# Side-chain edits to a minibinder against a Burkholderiales type I restriction endonuclease

The binder covered one exposed helix of its target, together with the loop and strand that follow it, a surface on which nonpolar patches lie among charged side chains. The target was a type I restriction endonuclease from Burkholderiales, possibly a single domain of that protein, and the binder was a three-helix minibinder of 63 residues. Nothing was measured in the laboratory: all structures and effects on binding were computed.

Target sequence: MAQNTNEAFSRVKIDAQLRDEGWDVLDTNAVRFEYVLPDRTKADYVLCDRNGRALAVIEAKKASINPTEAEAQAKGYAEQLHVPYIFLANGDEIRFWEWQREAFPRVVKTFFSQGDLERRAATAQVKRDPMTVPVDRRIVERDYQIDCIDTLDLPWNFRTS

Starting binder sequence: MPYPDLDEMNEDELFELYLEMRKELLEYQNKGEKPPKEFKEKYKGFYKPSPNVRRFFERLLRQ

Folding the sequences together gives this model.
Amino acid sequence: MAQNTNEAFSRVKIDAQLRDEGWDVLDTNAVRFEYVLPDRTKADYVLCDRNGRALAVIEAKKASINPTEAEAQAKGYAEQLHVPYIFLANGDEIRFWEWQREAFPRVVKTFFSQGDLERRAATAQVKRDPMTVPVDRRIVERDYQIDCIDTLDLPWNFRTS
Amino acid sequence: MPYPDLDEMNEDELFELYLEMRKELLEYQNKGEKPPKEFKEKYKGFYKPSPNVRRFFERLLRQ
Repeated sequence: MAQNTNEAFSRVKIDAQLRDEGWDVLDTNAVRFEYVLPDRTKADYVLCDRNGRALAVIEAKKASINPTEAEAQAKGYAEQLHVPYIFLANGDEIRFWEWQREAFPRVVKTFFSQGDLERRAATAQVKRDPMTVPVDRRIVERDYQIDCIDTLDLPWNFRTS
Repeated sequence: MPYPDLDEMNEDELFELYLEMRKELLEYQNKGEKPPKEFKEKYKGFYKPSPNVRRFFERLLRQ
């Protein structure tokens, strides 16, 4: 019971972290939970682009799982889904892994937004550092054009489901 | 009342309700569907958080 409570607690935290980065966790085209893979295992989360195509997996690792084992599980999911990006998360720490190009994951402060992941996938040839890529055009465009209107304080105040 | 009032719930009640929302959401995912408008209206307090729900998330993330 305590182990199941810890898993559920971690997942609610991860959902909140995704929401803070603009993910609509209620949109099953953007975020999929407990996604059944061809080998009958389940990916804890699959993050998708605006068209429903998978971009990343999240492994919601349990405190009791060896970190190397969690990485191997996440890599297996990413291989089956043909996605370039892995997040390893427990509700406190988030690690990001471009597993086809890098030997090990790196700690990051937040999940990346849907737009950030889309941009990274589209511009992979110029990518050198997953955290510090300065040309996240969606963030910059938001700050330049939308940030006059950022975070739902806009005069036209748009909200989407 | 047909919809829960998230502003009157304590942290344990909010946590349990969130888990129920996730179970319902998974049912829509398994059907290959988006949740209907009634689902989003029912749980909109988690989506567009009231002050009580915002405090719940803030405390959760600080832990």

In the starting model, the binder's first helix ran from target Ala8, Phe9 and Val12, past Asp15, to Phe33 and Glu34. Its second helix faced the target loop bearing Asp24 and Leu26, and its third lay along the target helix from Phe9 to Arg19. Each candidate was made from the working design, meaning the best design up to that point, and was compared with it.

1. The candidate with Pro2 to Glu was predicted to bind about as strongly as the starting design. Neither side chain made steady contact with the target from this loop at the binder's amino terminus, so the new charge had no evident partner. The edit was not kept.

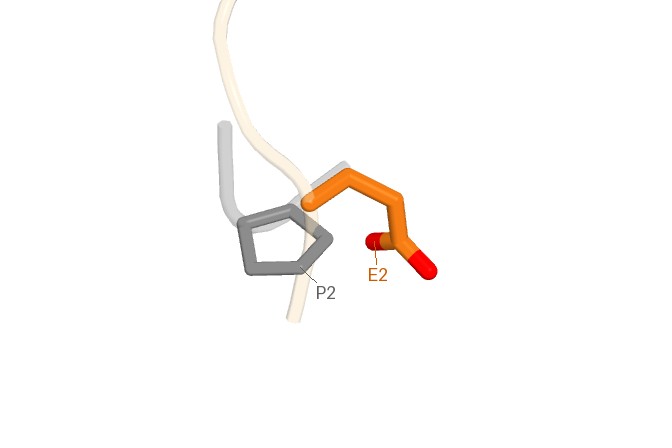
Pro2 to Glu, with the old side chain gray and the new one orange; target residues, blue in close-ups, are too distant to appear here. The close-ups each come from a single predicted structure, whose polar contacts are dashed; a bond that most other predictions lack is treated as absent in the text.

2. For Phe57 to Tyr, the predicted effect on binding was unfavorable. On the third helix, phenylalanine had rested against target Ala16 and Arg19. Tyrosine stayed against Arg19 and hydrogen-bonded to it, but both it and binder Leu61 lost contact with Ala16. The polar bond apparently did not repay the lost packing, and Phe57 was retained.

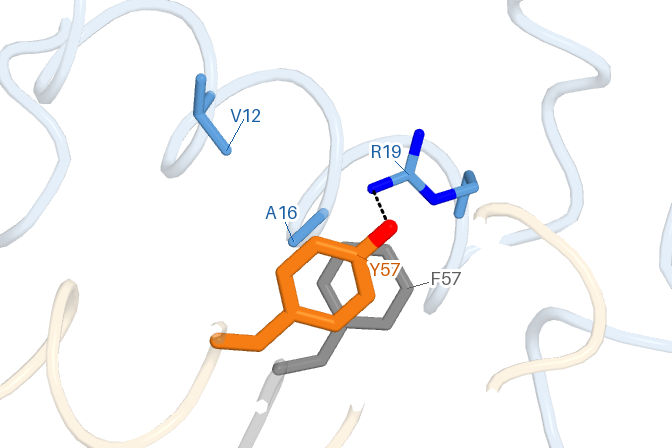
Phe57 to Tyr, beside target Val12, Ala16 and Arg19.

3. Together, Phe15 to Tyr, Arg22 to Leu and Gln29 to Leu were predicted to be highly detrimental to binding. Along the first helix, Phe15 had covered target Ala8, Phe9 and Val12, and Gln29 had hydrogen-bonded to the backbone of target Phe33. Binder Arg22 had formed a salt bridge with target Asp15 and a hydrogen bond with target Tyr45. A leucine side chain can make none of these polar bonds, a plausible cause, but the candidate could not be placed reliably on the target. It was discarded.

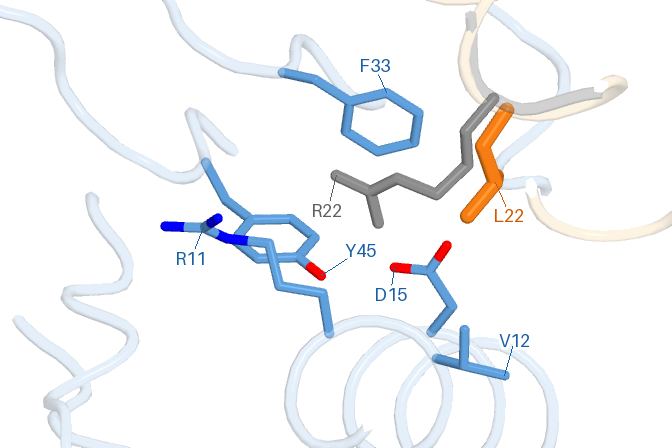
Arg22 to Leu, overlaid on the working design's pose, with target Arg11, Val12, Asp15, Phe33 and Tyr45.

4. The candidate with Tyr47 to Arg was predicted to bind more strongly than the working design. Tyrosine, on the second helix, had leaned on target Leu26. Arginine instead formed a salt bridge with target Asp24, while binder Phe39 came into contact with that leucine. The gain probably arose from pairing an acidic residue while keeping its nonpolar neighbor covered. Arg47 was carried forward.

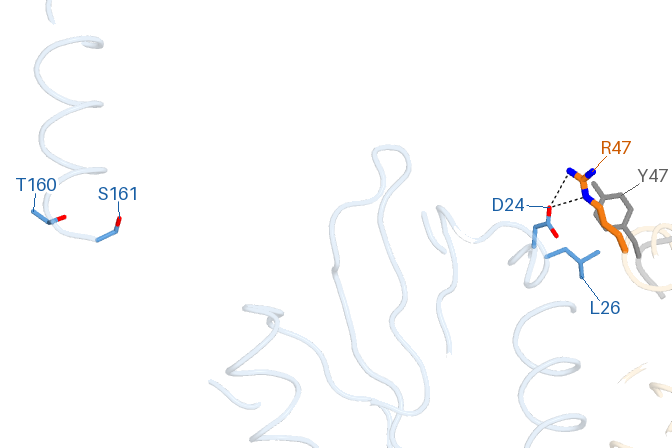
Tyr47 to Arg, with target Asp24, Leu26, Thr160 and Ser161.

5. For Leu25 to Asn, Gln29 to His and Phe39 to Leu, the computed verdict on binding was strongly unfavorable. Binder Leu25 had lain against target Thr28 and Phe33, Gln29 had bonded to the target backbone, and Phe39 had covered target Leu26. All three edits thus affected the grip on the target's loop and strand. With no dependable arrangement of the new complex, their separate effects remained unknown, and none was kept.

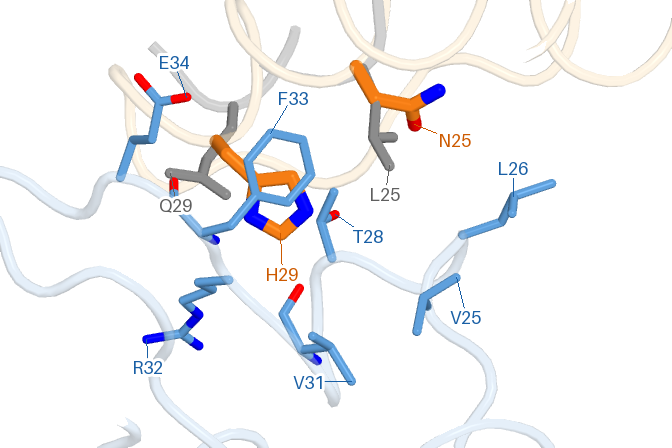
Leu25 to Asn and Gln29 to His, overlaid on the working design's pose, near target Leu26, Thr28, Arg32 and Phe33.

6. The combination of Phe15 to Ile, Pro35 to Leu and Pro49 to Ile was detrimental to modelled binding. The smaller Ile15 reached target Phe9 but no longer Ala8 or Val12. In the binder's loops, Leu35 gave up target Thr28 and only grazed target Leu26, while Ile49 lost the proline's contact with target Arg19. Binder Phe39 also withdrew. New contacts from binder Phe46, Leu60 and Leu61 seemingly did not compensate, and the candidate was set aside.

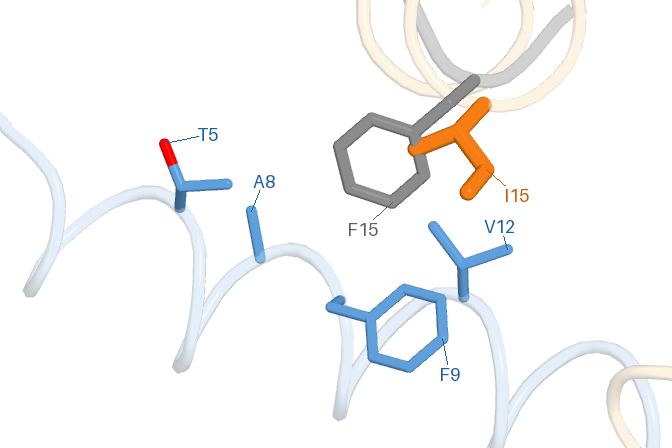
Phe15 to Ile, facing target Thr5, Ala8, Phe9 and Val12.

7. With Leu26 to Ile, Leu60 to Trp and Leu61 to Glu, the candidate was expected to bind far less strongly than the working design. Binder Ile26 preserved the contacts with target Phe33 and Glu34. On the third helix, Trp60 exchanged target Val12 for Gly91, and Glu61 formed a salt bridge with target Lys13 but left Ala16 and Gln17. Disturbed packing along the target helix seemed the likelier cause, although no edit was isolated. All were dropped.

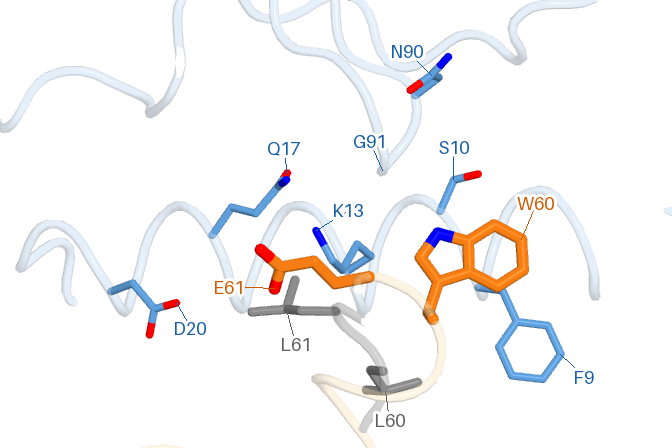
Leu60 to Trp and Leu61 to Glu, with target Phe9, Lys13, Gln17 and Gly91.

8. For Glu58 to Gln, the binding prediction was neutral. Neither the acid nor the amide engaged the target steadily from this third-helix position, and the working design stayed as it was.

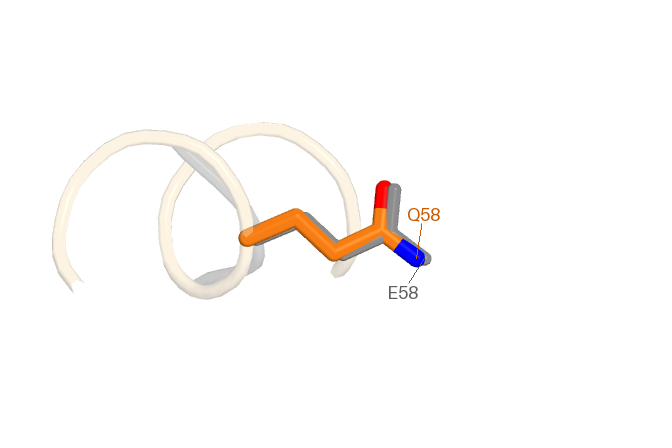
Glu58 to Gln, with no target residue near enough to be drawn.

9. Phe15 to Lys, Leu60 to Trp and Leu61 to His were jointly predicted to be very harmful to binding. Lys15 had no lasting contact where the ring had covered a nonpolar patch. Trp60 lay on target Phe9 and Val12, and His61 touched target Lys13 and Gly91 but left Ala16 and Gln17. Binder Phe57 moved from target Ala16 and Arg19 to Val12, and binder Leu19 lost target Ala8. The binder appeared to have shifted to a poorer fit, despite a new salt bridge from its Glu58 to target Lys13, and the edits were rejected.

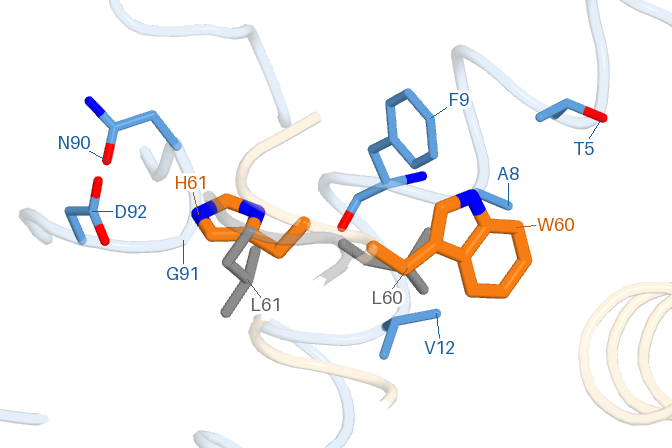
Leu61 to His and Leu60 to Trp, with the earlier binder overlaid on the new pose, near target Phe9, Val12, Gly91 and Asp92.

10. The candidate carrying Leu25 to Glu, Gln29 to Glu and Gln63 to Asp was predicted to bind much more weakly than the working design. Leu25 had offered a nonpolar surface to target Thr28 and Phe33, Gln29 had bonded to the backbone of that phenylalanine, and the terminal Gln63 had brushed target Lys13 and Asp92. Carboxylates are costly to bury and may have been repelled by nearby target acids, but the modelled placement was too uncertain to show this. The candidate was discarded.

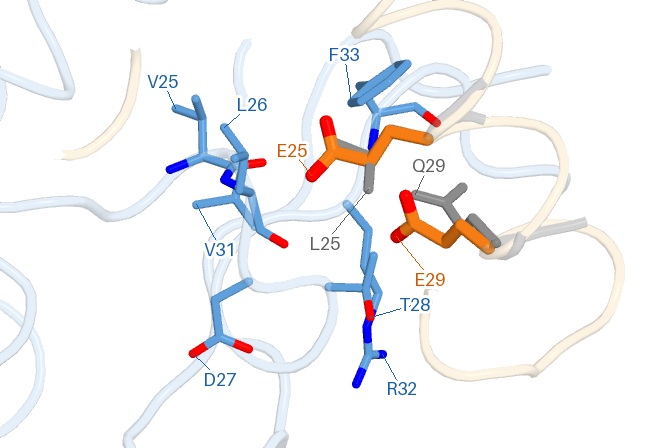
Gln29 to Glu and Leu25 to Glu, overlaid on the working design's pose, with target Asp27, Thr28, Arg32 and Phe33.

11. For Leu19 to Val, Arg47 to Lys and Leu61 to Ala, the predicted effect on binding was strongly unfavorable. Each edit shortened an interface side chain: Leu19 had met target Ala8, Arg47 had paired with target Asp24, and Leu61 had spanned target Lys13, Ala16 and Gln17. Loss of reach may have mattered even with the charges unchanged, although no trustworthy complex emerged to confirm it. The working design was retained.

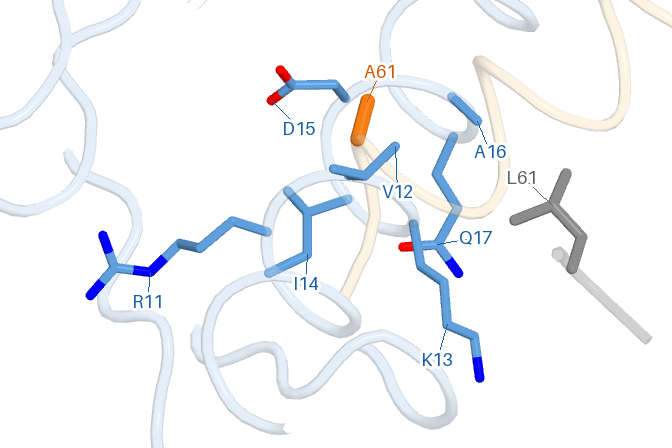
Leu61 to Ala, overlaid on the working design's pose, beside target Lys13, Ala16 and Gln17.

12. Met9 to Leu, Leu26 to Lys and Pro49 to Tyr were together detrimental to computed binding. Binder position 9 had no steady contact before or after. Lys26 gained a salt bridge with target Glu34, but lost target Phe33 and approached the like charge of target Lys42. Tyr49 gave up target Arg19. These costs may have outweighed the new ion pair, and the edits were not kept.

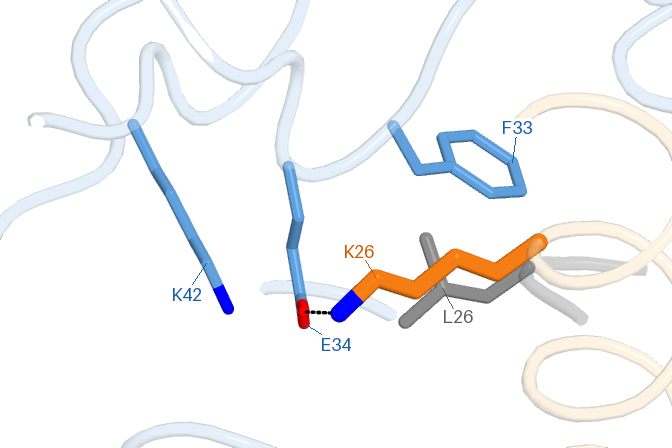
Leu26 to Lys, with target Phe33, Glu34 and Lys42.

13. With Pro35 to Leu, Lys48 to Asn and Arg54 to Glu, the candidate was predicted to bind more strongly than the working design. Leu35 only skimmed target Leu26 and Thr28, and loop position 48 had no steady partner in either form. On the third helix, Arg54 had stood close to target Arg19, and Glu54 removed that meeting of like charges without making a stable contact in this model. Relief of repulsion was a reasonable explanation, particularly as binder Phe39, Pro49 and Leu60 each lost some packing, but no edit was tested alone. All three were carried forward.

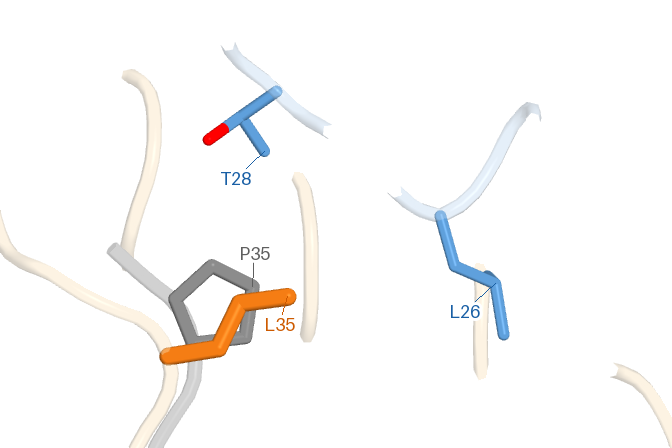
Pro35 to Leu, beside target Leu26 and Thr28.

14. For Phe15 to Asp, Phe57 to Trp and Leu60 to Arg, the computed verdict on binding was neutral. Asp15 kept only a glancing contact with target Val12. However, Trp57 spread over target Asp15, Ala16 and Arg19, where phenylalanine had touched only the last, and Arg60 moved from target Phe9 to Val12, joined by binder Phe56. Broader packing by the third helix may have offset the loss of the ring at position 15. The edits were not adopted.

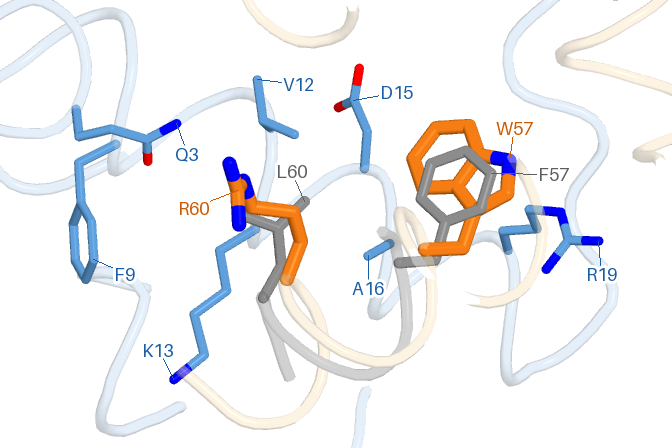
Leu60 to Arg and Phe57 to Trp, with target Phe9, Val12, Asp15, Ala16 and Arg19.

15. Combining Phe15 to Val, Leu26 to Lys and Glu54 to Arg was predicted to impair binding. Val15 retained target Phe9 but lost Ala8 and Val12, and Lys26 again traded target Phe33 for a salt bridge with Glu34. Arg54 had no steady contact, so renewed repulsion was not evident. Reduced nonpolar coverage was a plausible cause, although binder Leu60 gained target Ala16. The candidate was dropped.

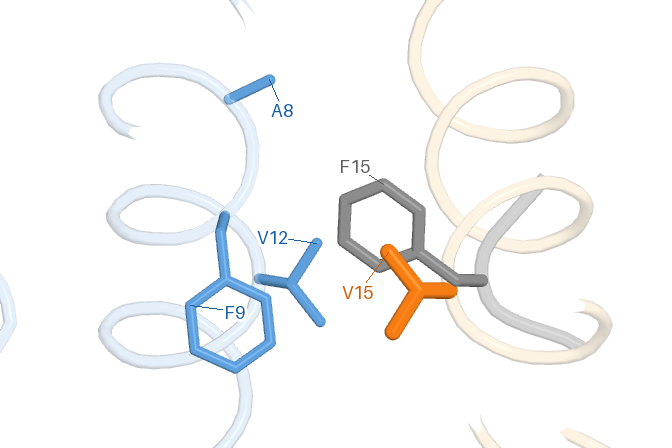
Phe15 to Val, facing target Ala8, Phe9 and Val12.

16. The candidate with Leu25 to Phe, Phe46 to Gln and Pro49 to Arg was expected to bind far less strongly than the working design. Leu25 had fitted among target Leu26, Thr28 and Phe33, while binder Phe46 and Pro49 had lightly touched target Arg19. A ring may have crowded the first site, or arginine may have brought repulsion to the second, but the binder's position could not be established. None of the edits was kept.

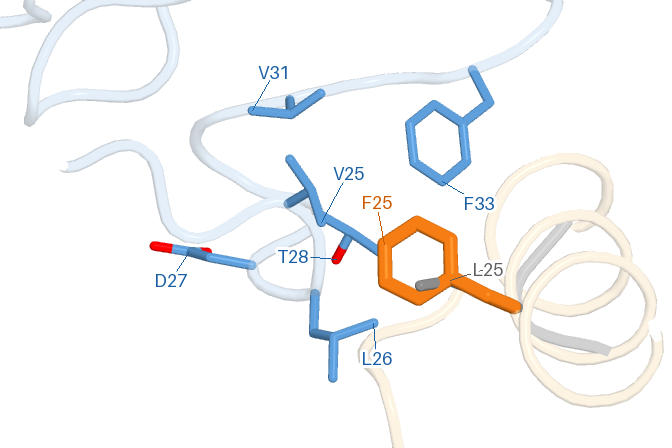
Leu25 to Phe, overlaid on the working design's pose, among target Leu26, Thr28, Val31 and Phe33.

17. For Leu26 to Ile, Asn30 to Arg and Glu58 to Gln, the binding prediction was favorable. Ile26 held the same target residues as leucine, Phe33 and Glu34, while Arg30 had no steady partner and Gln58 just reached target Asp20. The clearest change involved binder Gln29, which added hydrogen bonds to target Thr28 and the Val31 backbone as binder Leu25 withdrew from target Leu26 and Thr28. This end of the first helix may have settled into a better polar fit, though no single edit could be credited. All three entered the working design.

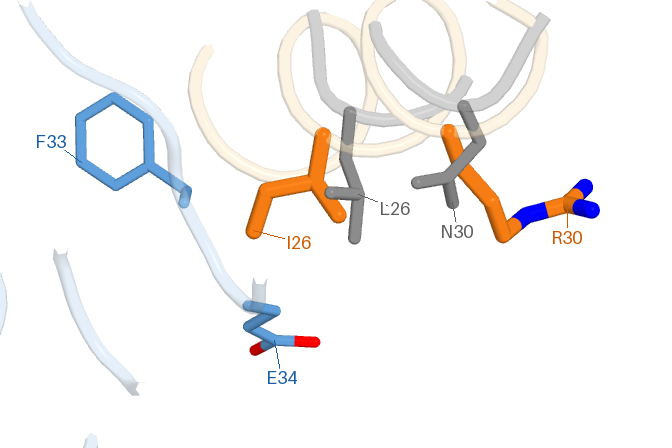
Leu26 to Ile and Asn30 to Arg, with target Phe33 and Glu34.

18. Leu17 to Arg, Glu33 to Ile and Arg47 to Ile were together neutral for predicted binding. Binder positions 17 and 33 stayed out of steady contact. Ile47 lost the salt bridge with target Asp24 but settled against target Leu26, as did binder Leu25, while binder Phe56 replaced Leu60 on target Val12. Nonpolar contact apparently could stand in for the ion pair in this setting. The working design was left unchanged.

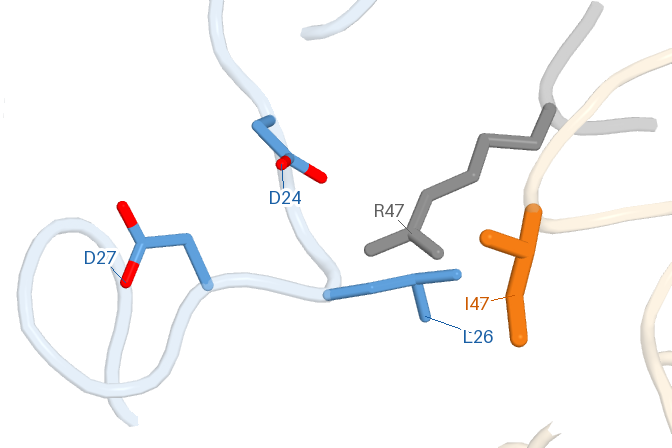
Arg47 to Ile, beside target Asp24, Leu26 and Asp27.

The best design overall was candidate 17, which had a confidently modelled interface and was predicted to bind far better than the start. It carried Leu26 to Ile, Asn30 to Arg, Pro35 to Leu, Tyr47 to Arg, Lys48 to Asn, Arg54 to Glu and Glu58 to Gln. In its final model, binder Glu54 formed a salt bridge with target Arg19.

Final binder sequence: MPYPDLDEMNEDELFELYLEMRKELIEYQRKGEKLPKEFKEKYKGFRNPSPNVERFFQRLLRQ

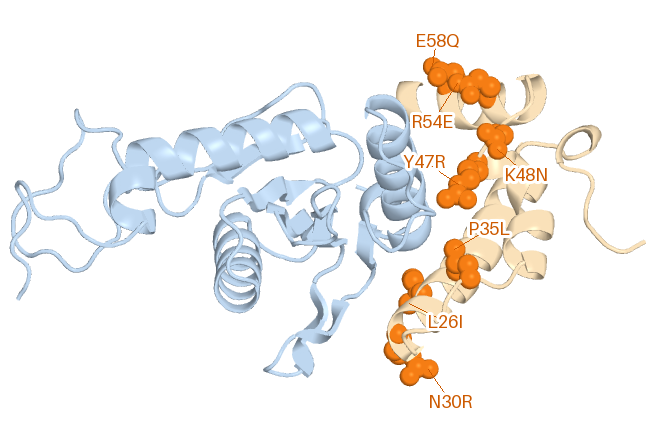
The final complex, with the target pale blue, the binder pale orange and the side chains that differ from the start shown as orange spheres.

Against this target, the predictions favored nonpolar coverage of the helix face formed by Ala8, Phe9, Val12 and Ala16, supplied by binder Phe15, Leu19, Phe57, Leu60 and Leu61. Replacing Phe15 or Leu60 was tolerated only in the candidate that also carried Trp57. Beside this patch, binder Tyr18 and Arg22 provided a hydrogen bond and a positive charge for target Asp15. At the target's loop and strand, the favored arrangement placed binder Met21 on target Leu26, aliphatic side chains at binder positions 25 and 26 on target Phe33, and the amide of binder Gln29 against the backbone. At the edges, it placed arginine at binder position 47 opposite target Asp24, although a candidate with isoleucine there fared about as well, and glutamate at position 54 opposite target Arg19.

The predictions generally disfavored giving up packing for a new polar bond, as in the candidates with binder Tyr57, Lys26 or Glu61, and they disfavored shortening several interface side chains at once. Every candidate that altered binder Leu25 or Gln29 fared far worse, always alongside other edits, so the predictions supported preserving both.